# Side-chain requirements of a minibinder against a bacterial DUF192 protein

The starting design was a 74-residue minibinder that sat with one β-strand paired to a strand of its target, a bacterial DUF192 domain-containing protein. All structures and binding effects described here were computed, not measured, and may be mistaken.

Target sequence: MKLNILIINMLTMALLANPSFARSVKFPQSPGLVQVTVEVADTPSKTQMGLMFRGALPEGTGMWFIFPQDEALYFWMKNMAIPLDIIFIDKEFIIRKIWSGVPPCRGEPCPRYGSGTAVRYALEVPAGYCLRHGIMEKTRVEYKK

Starting binder sequence: MDFFEFLRELLTPEEWEAVLDQIDEIVAKAESNEEIAEKAQQLIAREAGIDADDFEVTARRYGNKYGLSVRRLN

Here is the predicted structure of the unmutated complex.
């Protein structure tokens, strides 16, 4: 019994000691302390690969895409092994579109998931993350480099 | 200019979804961003009944993603 309490306390301390070097996206208008630790796709090759062929994406992690200009973006789930939420964010860091629980494409033609307006960024997180954390369209995000 | 606003001014929702379906085929088969942009521009001009010289489409492909933008000319 006492050992289990010590393990919980050590795990709680480790969780509070978030590394200051990790890149993150915060959702300051959502309930609670909500942030995502991200891999960054900021080159054509990283953006092309994205999360293709990944067998898992841990809760609280994701991929932040930085595009070179404002554009209407369209994503497919080809070569994806896991379902995702796809979040489109404009140059003012406002969430413009959330596609919730998007499944991997099981056969072509793959459905298209569009931004609905010109955007600069995208964020991919585990499916259902936005619903679980009250993350909504027209709210602000903060990206910490 | 916002690509969605541009299409909305010219096409019904059914028409622009059909245009986007054809653009998906263009993106899948094209060898370059320039080919995507040129073919998309000609397609939109035909479907909307406007002169292809009145606007310019820019396209970028990123594997299983693509981006489109437009600016008006003239």
């Amino acid at each position: 019994m006492k050992l289990n309490i010590l393990i919980i306390n050590m795990l709680t301390m480790a969780l509070l000691a978030n590394p200051s070097f990790a890149r993150s996206v915060k959702f300051p208008q959502s309930p609670g302390l909500v942030q995502v630790t991200v891999e960054v796709a900021d080159t054509p090759s990283k953006t092309q690969m994205g999360l293709m062929f990944r067998g898992a994406l841990p809760e609280g992690t994701g991929m932040w895409f930085i595009f070179p200009q404002d554009e209407a973006l369209y994503f497919w789930m080809k070569n994806m092994a896991i379902p995702l939420d796809i979040i489109f964010i404009d140059k003012e860091f406002i969430i413009r579109k959330i596609w919730s629980g998007v499944p991997p494409c099981r056969g072509e033609p793959c459905p298209r998931y569009g931004s609905g307006t010109a955007v600069r960024y995208a964020l991919e997180v585990p499916a259902g993350y936005c619903l679980r954390h009250g993350i909504m369209e027209k709210t602000r995000v903060e990206y910490k480099k | 200019m916002d690509f969605f606003e541009f299409l909305r001014e010219l096409l019904t929702p059914e028409e622009w979804e059909a245009v986007l379906d054809q653009i998906d085929e263009i993106v899948a088969k094209a060898e370059s961003n320039e080919e995507i942009a040129e073919k998309a521009q000609q397609l939109i001009a035909r479907e909307a009944g406007i002169d292809a010289d009145d606007f310019e489409v820019t396209a970028r492909r990123y594997g299983n993603k693509y981006g489109l933008s437009v600016r008006r000319l003239n």

The binder's second strand made backbone hydrogen bonds from Tyr66 and Leu68 to the target's Tyr74 and Ala72, and Asn64, in the preceding loop, extended the pairing to the target's Trp76. On one side, the binder's Tyr62 and Lys65 reached the target's Thr47 and nearby phenylalanines. On the other, Glu17, Asp21 and Asp24 of the binder's second helix formed salt bridges with the target's Arg112, while the binder's Asp2 and Phe4 lay against the target loop around Thr117.

Each design carried mutations in the binder and was compared with the parent sequence, meaning the best one found up to that point.

## 1. Positions 2, 4 and 64

The first design changed aspartate 2 to proline, phenylalanine 4 to leucine and asparagine 64 to arginine, and predicted affinity was far lower. No reliable binding mode emerged. Proline could not have supplied the side-chain hydrogen bonding of Asp2 near the target's Thr117 and Ala118, and arginine was much longer than the asparagine fitted against the target's Trp76 and Lys78. Either change, or the smaller side chain beside the target's Tyr74, may have contributed.

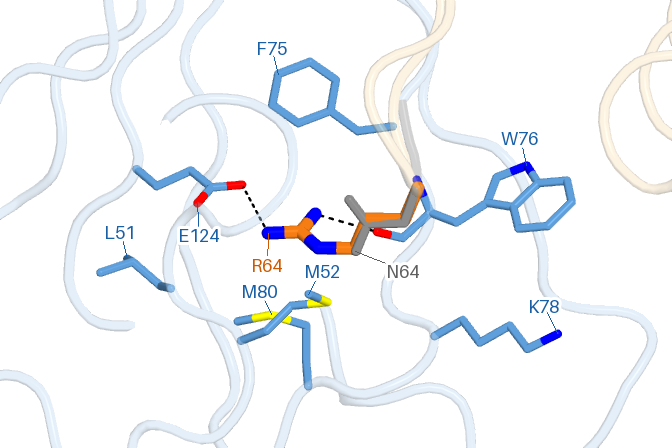
Asparagine 64 to arginine near the target's Trp76 and Lys78, with the old side chain gray, the new one orange and target residues blue. In every panel, a dashed line is a polar contact in that particular model; the text goes by what most predictions agree on, which may be fewer bonds.

## 2. Position 62

Mutating tyrosine 62 to tryptophan, in the first strand, weakened the modelled interaction. The larger ring kept the contacts with the target's Thr47 and Phe67 and added Pro44, Gln48 and Pro68. Elsewhere, however, the binder's Leu20 lost contact with the target's Tyr74. The local gain may have come at the expense of the overall fit, and the starting sequence remained the parent.

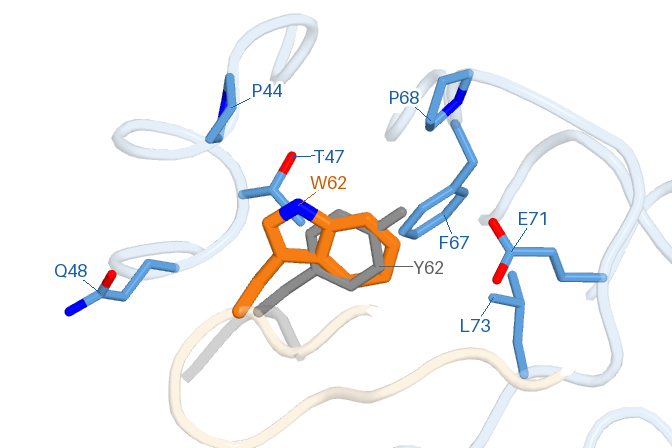
Tyrosine 62 to tryptophan among the target's Pro44, Thr47, Gln48, Phe67 and Pro68.

## 3. Positions 4, 65 and 67

With phenylalanine 4 to glutamate, lysine 65 to arginine and glycine 67 to serine, predicted affinity was higher. Glu4, in the first helix, covered less surface than phenylalanine but hydrogen-bonded to the target's Tyr74. Arg65 retained lysine's hydrogen bond to the target's Thr47 backbone and its packing against Phe65 and Phe75, and added a salt bridge to the target's Glu124. Ser67 hydrogen-bonded to the target's Glu71, which glycine had only grazed, and the binder's Leu68 now touched the target's Tyr74.

Each mutation thus added a polar contact, although their contributions could not be separated. All three passed into the new parent sequence.

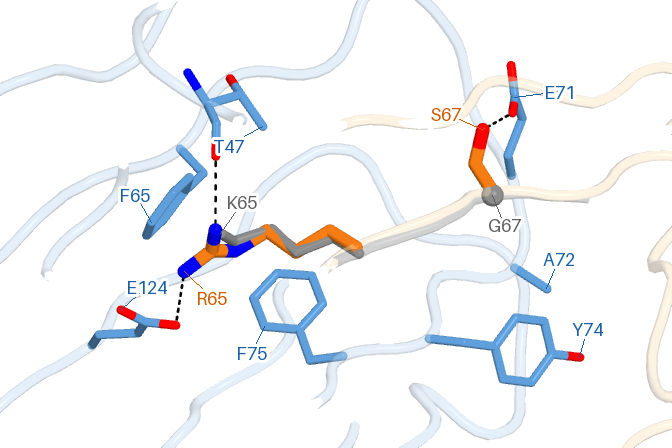
Lysine 65 to arginine and glycine 67 to serine, with the target's Thr47, Phe65, Glu71, Phe75 and Glu124.

## 4. Position 62

Tyrosine 62 to tryptophan was introduced again, into the new parent, and the modelled interaction got stronger. Tyrosine here had touched the target's Pro44, Thr47 and Phe67; tryptophan added Gln48 and Pro68, although the binder's Arg60 lost contact with that proline. The binder also gained hydrogen bonds from the Leu20 backbone to the target's Arg112 and from Ser69 to the target's Glu71.

The ring touched the same residues as in design 2, but this time Leu20 stayed against the target's Tyr74. The value of the larger ring apparently depended on how the remaining interface accommodated it. Trp62 was retained.

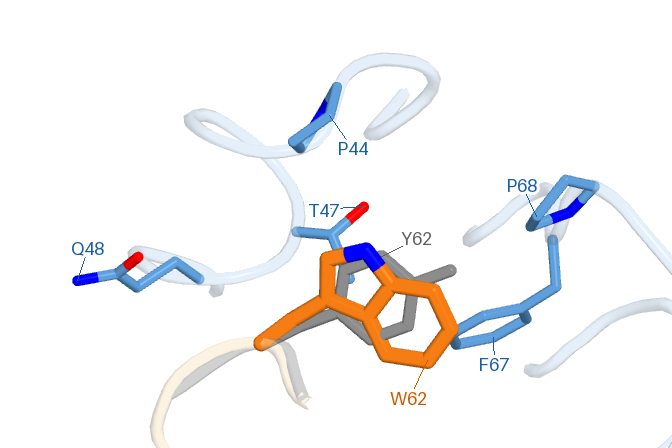
Tyrosine 62 to tryptophan beside the target's Pro44, Thr47, Gln48, Phe67 and Pro68.

## 5. Positions 4, 65 and 68

Combining glutamate 4 to alanine, arginine 65 to lysine and leucine 68 to tyrosine lowered predicted affinity sharply. The complex could not be modelled with confidence. Alanine removed the group that bonded to the target's Tyr74, lysine had earlier failed to reach the target's Glu124, and tyrosine added bulk within the paired strand. Since lysine had been compatible with the starting pose, it seemed unlikely to be the whole explanation.

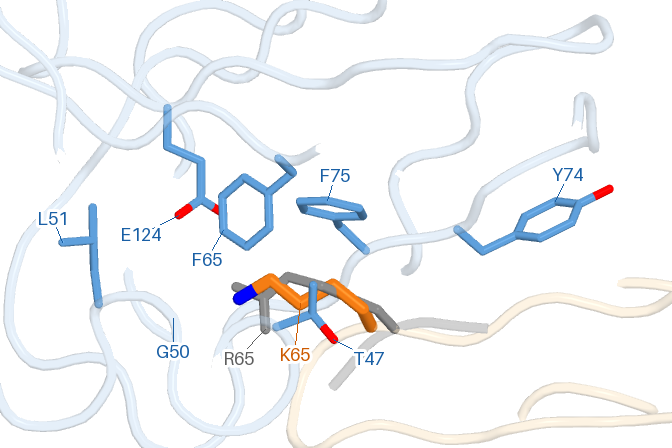
Arginine 65 to lysine near the target's Thr47, Phe65, Phe75 and Glu124.

## 6. Positions 20, 63 and 64

This design carried leucine 20 to tyrosine, glycine 63 to asparagine and asparagine 64 to glutamate. Its modelled interaction was much weaker, with no dependable placement on the target. Leu20 had rested against the target's Tyr74 and Arg112, where a ring may not have fitted. The other mutations altered the loop between the strands, beside the target's Trp76. Glycine and asparagine both readily adopt the backbone angles of tight turns, so the loop's shape may also have suffered.

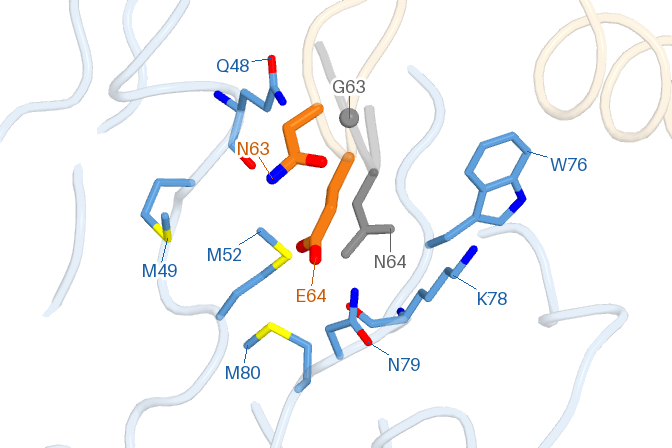
Glycine 63 to asparagine and asparagine 64 to glutamate near the target's Gln48, Trp76 and Lys78, with the variant laid onto the parent's pose.

## 7. Positions 65 and 66

Predicted affinity fell steeply when arginine 65 to tyrosine was paired with tyrosine 66 to phenylalanine. Tyr65 packed more widely, adding the target's Phe67, Phe88 and Ala122, and hydrogen-bonded to its Glu124, but the salt bridge and the bond to the target's Thr47 backbone disappeared. Phe66 preserved the strand pairing but no longer touched the target's Trp76, and the binder's Asp2 lost its hold on the target's Thr117 and Ala118. The extra hydrophobic packing apparently did not offset these losses.

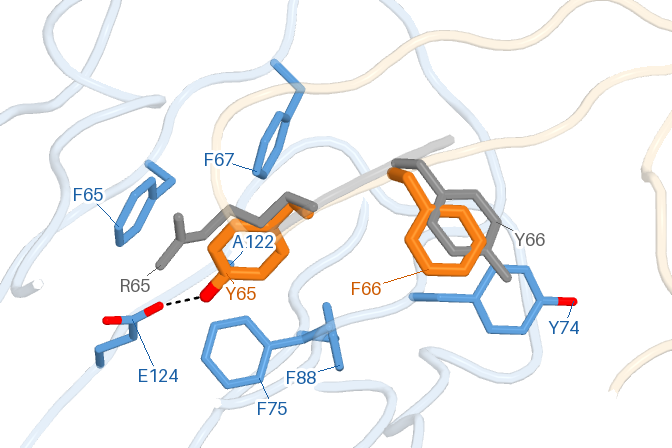
Arginine 65 to tyrosine and tyrosine 66 to phenylalanine, with the target's Phe65, Phe67, Tyr74, Phe75, Phe88 and Glu124.

## 8. Positions 64, 66 and 68

The mutations asparagine 64 to tyrosine, tyrosine 66 to leucine and leucine 68 to isoleucine together gave a far weaker modelled interaction. No trustworthy pose was obtained. These three binder positions had paired with the target's backbone at Trp76, Tyr74 and Ala72. Such bonds do not require a particular side chain, but reshaping all three may have disturbed the packing that held the strand in place.

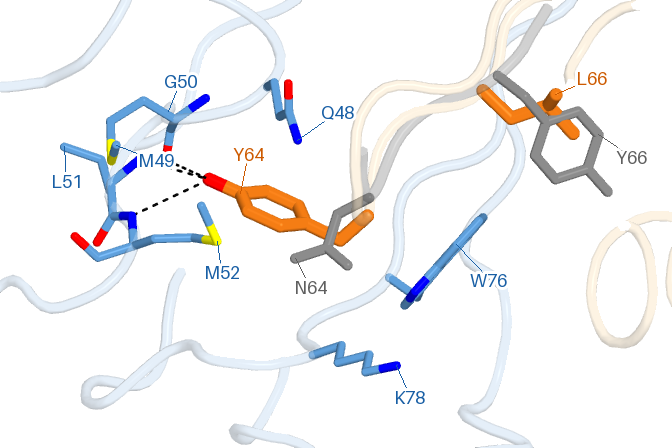
Asparagine 64 to tyrosine and tyrosine 66 to leucine near the target's Met52, Trp76 and Lys78.

## 9. Positions 2 and 21

Changing aspartate 2 to histidine and aspartate 21 to glutamate left predicted affinity much lower. His2 merely rested against the target's Ala118, without aspartate's hydrogen bonds to that residue's backbone and to Thr117. Glu21, in the second helix, kept its charge but lost the salt bridge and scarcely reached the target's Arg112. This suggested that side-chain length mattered alongside charge, though neither mutation was tested alone.

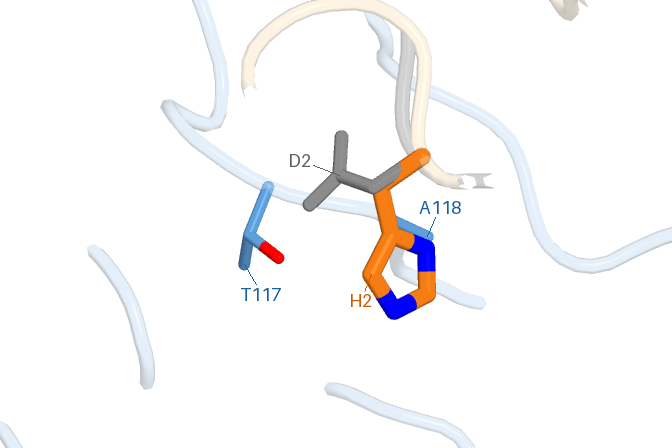
Aspartate 2 to histidine beside the target's Thr117 and Ala118.

## 10. Position 65

Arginine 65 to leucine, on its own, greatly weakened the modelled interaction. Leucine packed against the target's Phe65, Phe67 and Phe75 but could bond to neither its Thr47 backbone nor its Glu124. Contacts also shifted elsewhere, with the binder's Leu20 and Asp24 leaving the target's Tyr74 and Trp76, respectively. Consistent with design 7, this aromatic site appeared to favor a long side chain with a positively charged tip.

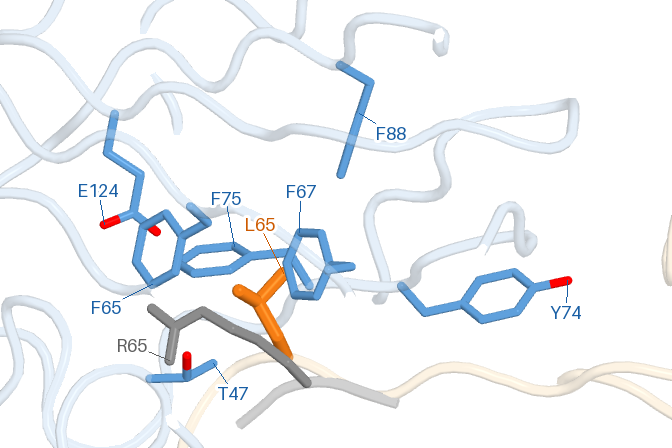
Arginine 65 to leucine among the target's Thr47, Phe65, Phe67, Phe75 and Glu124.

## 11. Positions 28 and 68

Alanine 28 to arginine, together with leucine 68 to methionine, raised predicted affinity. Alanine had made no stable contact from the second helix, whereas Arg28 reached the target's Trp76, whose broad ring suits packing by a long side chain. Met68 kept leucine's backbone bond to the target's Ala72 and its contact with Tyr74, perhaps with a more flexible fit. Neither could be credited individually, and both entered the parent sequence.

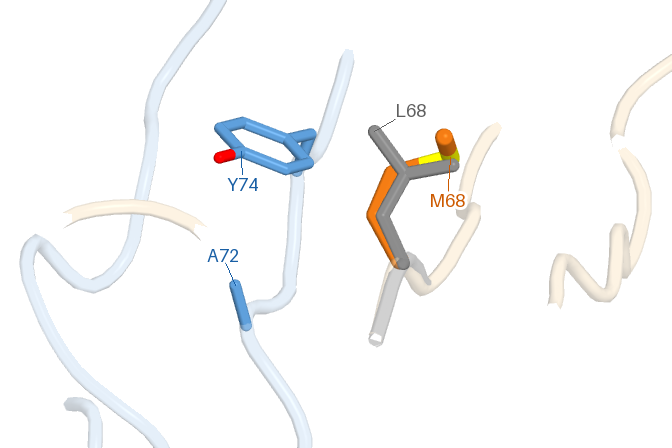
Leucine 68 to methionine beside the target's Ala72 and Tyr74.

## 12. Position 4

The modelled interaction became far weaker with glutamate 4 to arginine. The hydrogen bond and packing with the target's Tyr74 were lost, and arginine only brushed its Gly116. The binder's Arg28 also left the target's Trp76, while Trp62 gained a hydrogen bond to the target's Thr47 but lost Pro44 and Pro68. A long, positive side chain seemed unable to engage the target's Tyr74 as glutamate, or the original phenylalanine, had done.

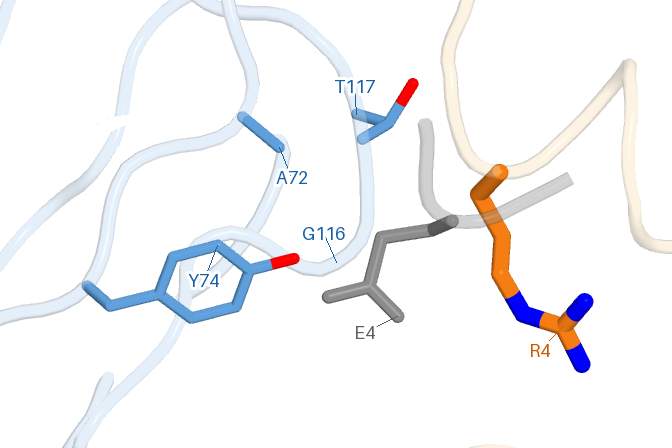
Glutamate 4 to arginine near the target's Tyr74, Gly116 and Thr117.

## 13. Positions 4 and 61

A design with glutamate 4 to tyrosine and arginine 61 to proline had far lower predicted affinity. Its position on the target was uncertain. Tyrosine removed the carboxylate that bonded to the target's Tyr74, although a ring had been accommodated here at the start. Arg61 had made only marginal contact with the target's Trp76, but proline lacks a backbone amide hydrogen and may have disrupted the binder's first strand.

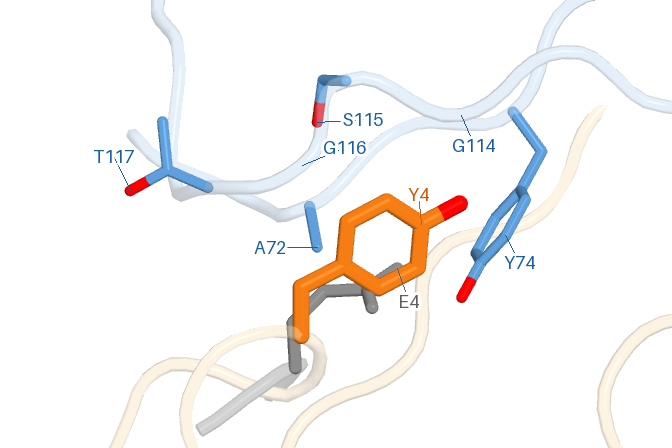
Glutamate 4 to tyrosine near the target's Tyr74 and its loop from Gly114 to Thr117.

## 14. Position 22

Glutamine 22 to alanine left predicted affinity essentially unchanged. Neither side chain made a lasting contact with the target, and alanine suits a helix, which probably explained the tolerance. The parent sequence was kept.

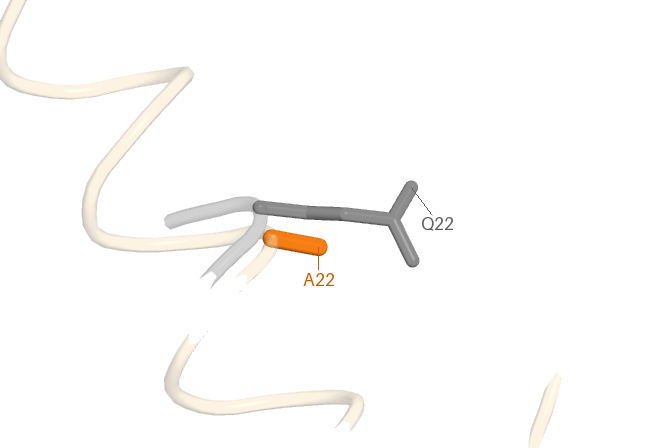
Glutamine 22 to alanine, with no target residue close enough to be drawn.

## 15. Position 73

After mutation of leucine 73 to arginine, the modelled interaction was about as strong as before. This position, in the binder's terminal loop, stayed clear of the target with either residue. The binder's Arg28 gained a contact with the target's Pro109, without evident benefit, and the mutation was not adopted.

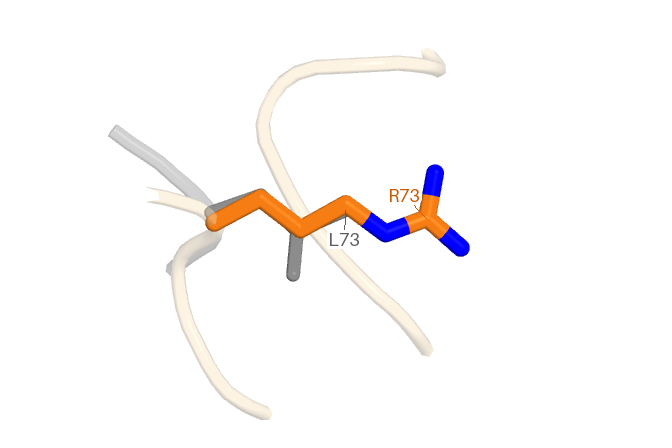
Leucine 73 to arginine, with no target residue near enough to appear.

## 16. Positions 12, 42 and 67

Threonine 12 to serine, glutamine 42 to glutamate and serine 67 to glycine together made little difference to predicted affinity. The first two lay away from the interface, in a loop and the third helix. Gly67 gave up the hydrogen bond to the target's Glu71, as did the binder's Ser69, while the binder's Arg60 moved against that glutamate. The serine bonds therefore seemed dispensable in this setting, and the parent sequence was unchanged.

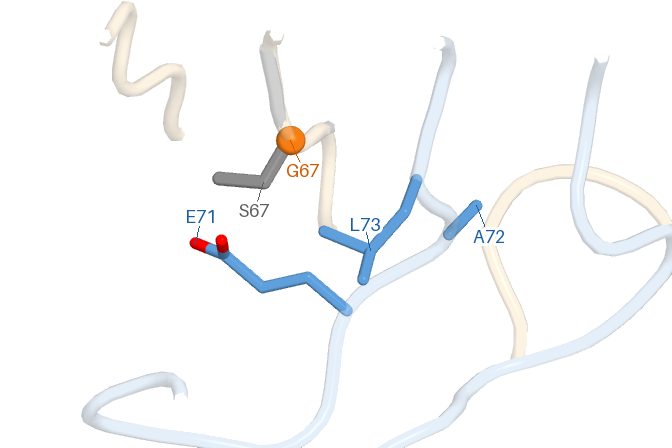
Serine 67 to glycine beside the target's Glu71, Ala72 and Leu73.

## The final design and the preferences of the target

The best sequence was that of design 11, which differed from the start by Glu4, Arg28, Trp62, Arg65, Ser67 and Met68. Its predicted affinity was far higher than that of the starting design, and its interface was modelled with confidence.

Final binder sequence: MDFEEFLRELLTPEEWEAVLDQIDEIVRKAESNEEIAEKAQQLIAREAGIDADDFEVTARRWGNRYSMSVRRLN

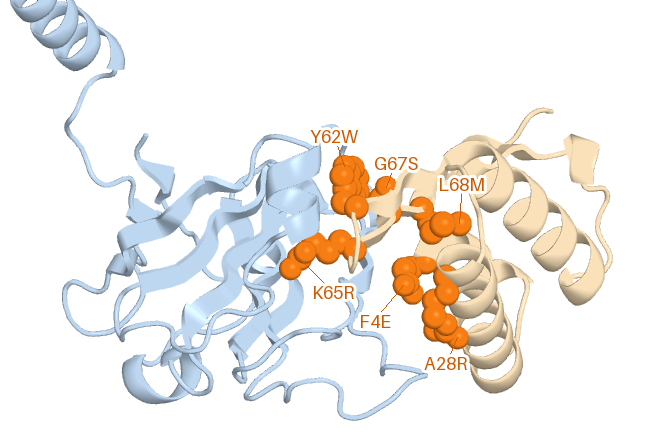
The final complex, with the target pale blue, the binder pale orange and the side chains that differ from the start as orange spheres.

The predictions favored a binder that paired with the target's backbone through Asn64, Tyr66 and a flexible hydrophobic residue at position 68. Single mutations gave the clearest evidence on side chains. Position 65 favored arginine, which lay along the target's phenylalanines and bonded to its Thr47 and Glu124. Position 4 favored glutamate over arginine beside the target's Tyr74, and position 62 favored tryptophan, but only after the mutations of design 3.

The remaining preferences were inferred from contacts and combined mutations: aspartate at position 2 for the target's Thr117 and Ala118, Leu20 and the acidic Glu17, Asp21 and Asp24 around the target's Arg112, and Arg28 against its Trp76. Binder positions 12, 22, 42, 67 and 73 tolerated the changes tried. The predictions argued against trading polar anchors for hydrophobic packing and, less directly, against enlarging the loop residues at positions 63 and 64 or placing proline in the first strand.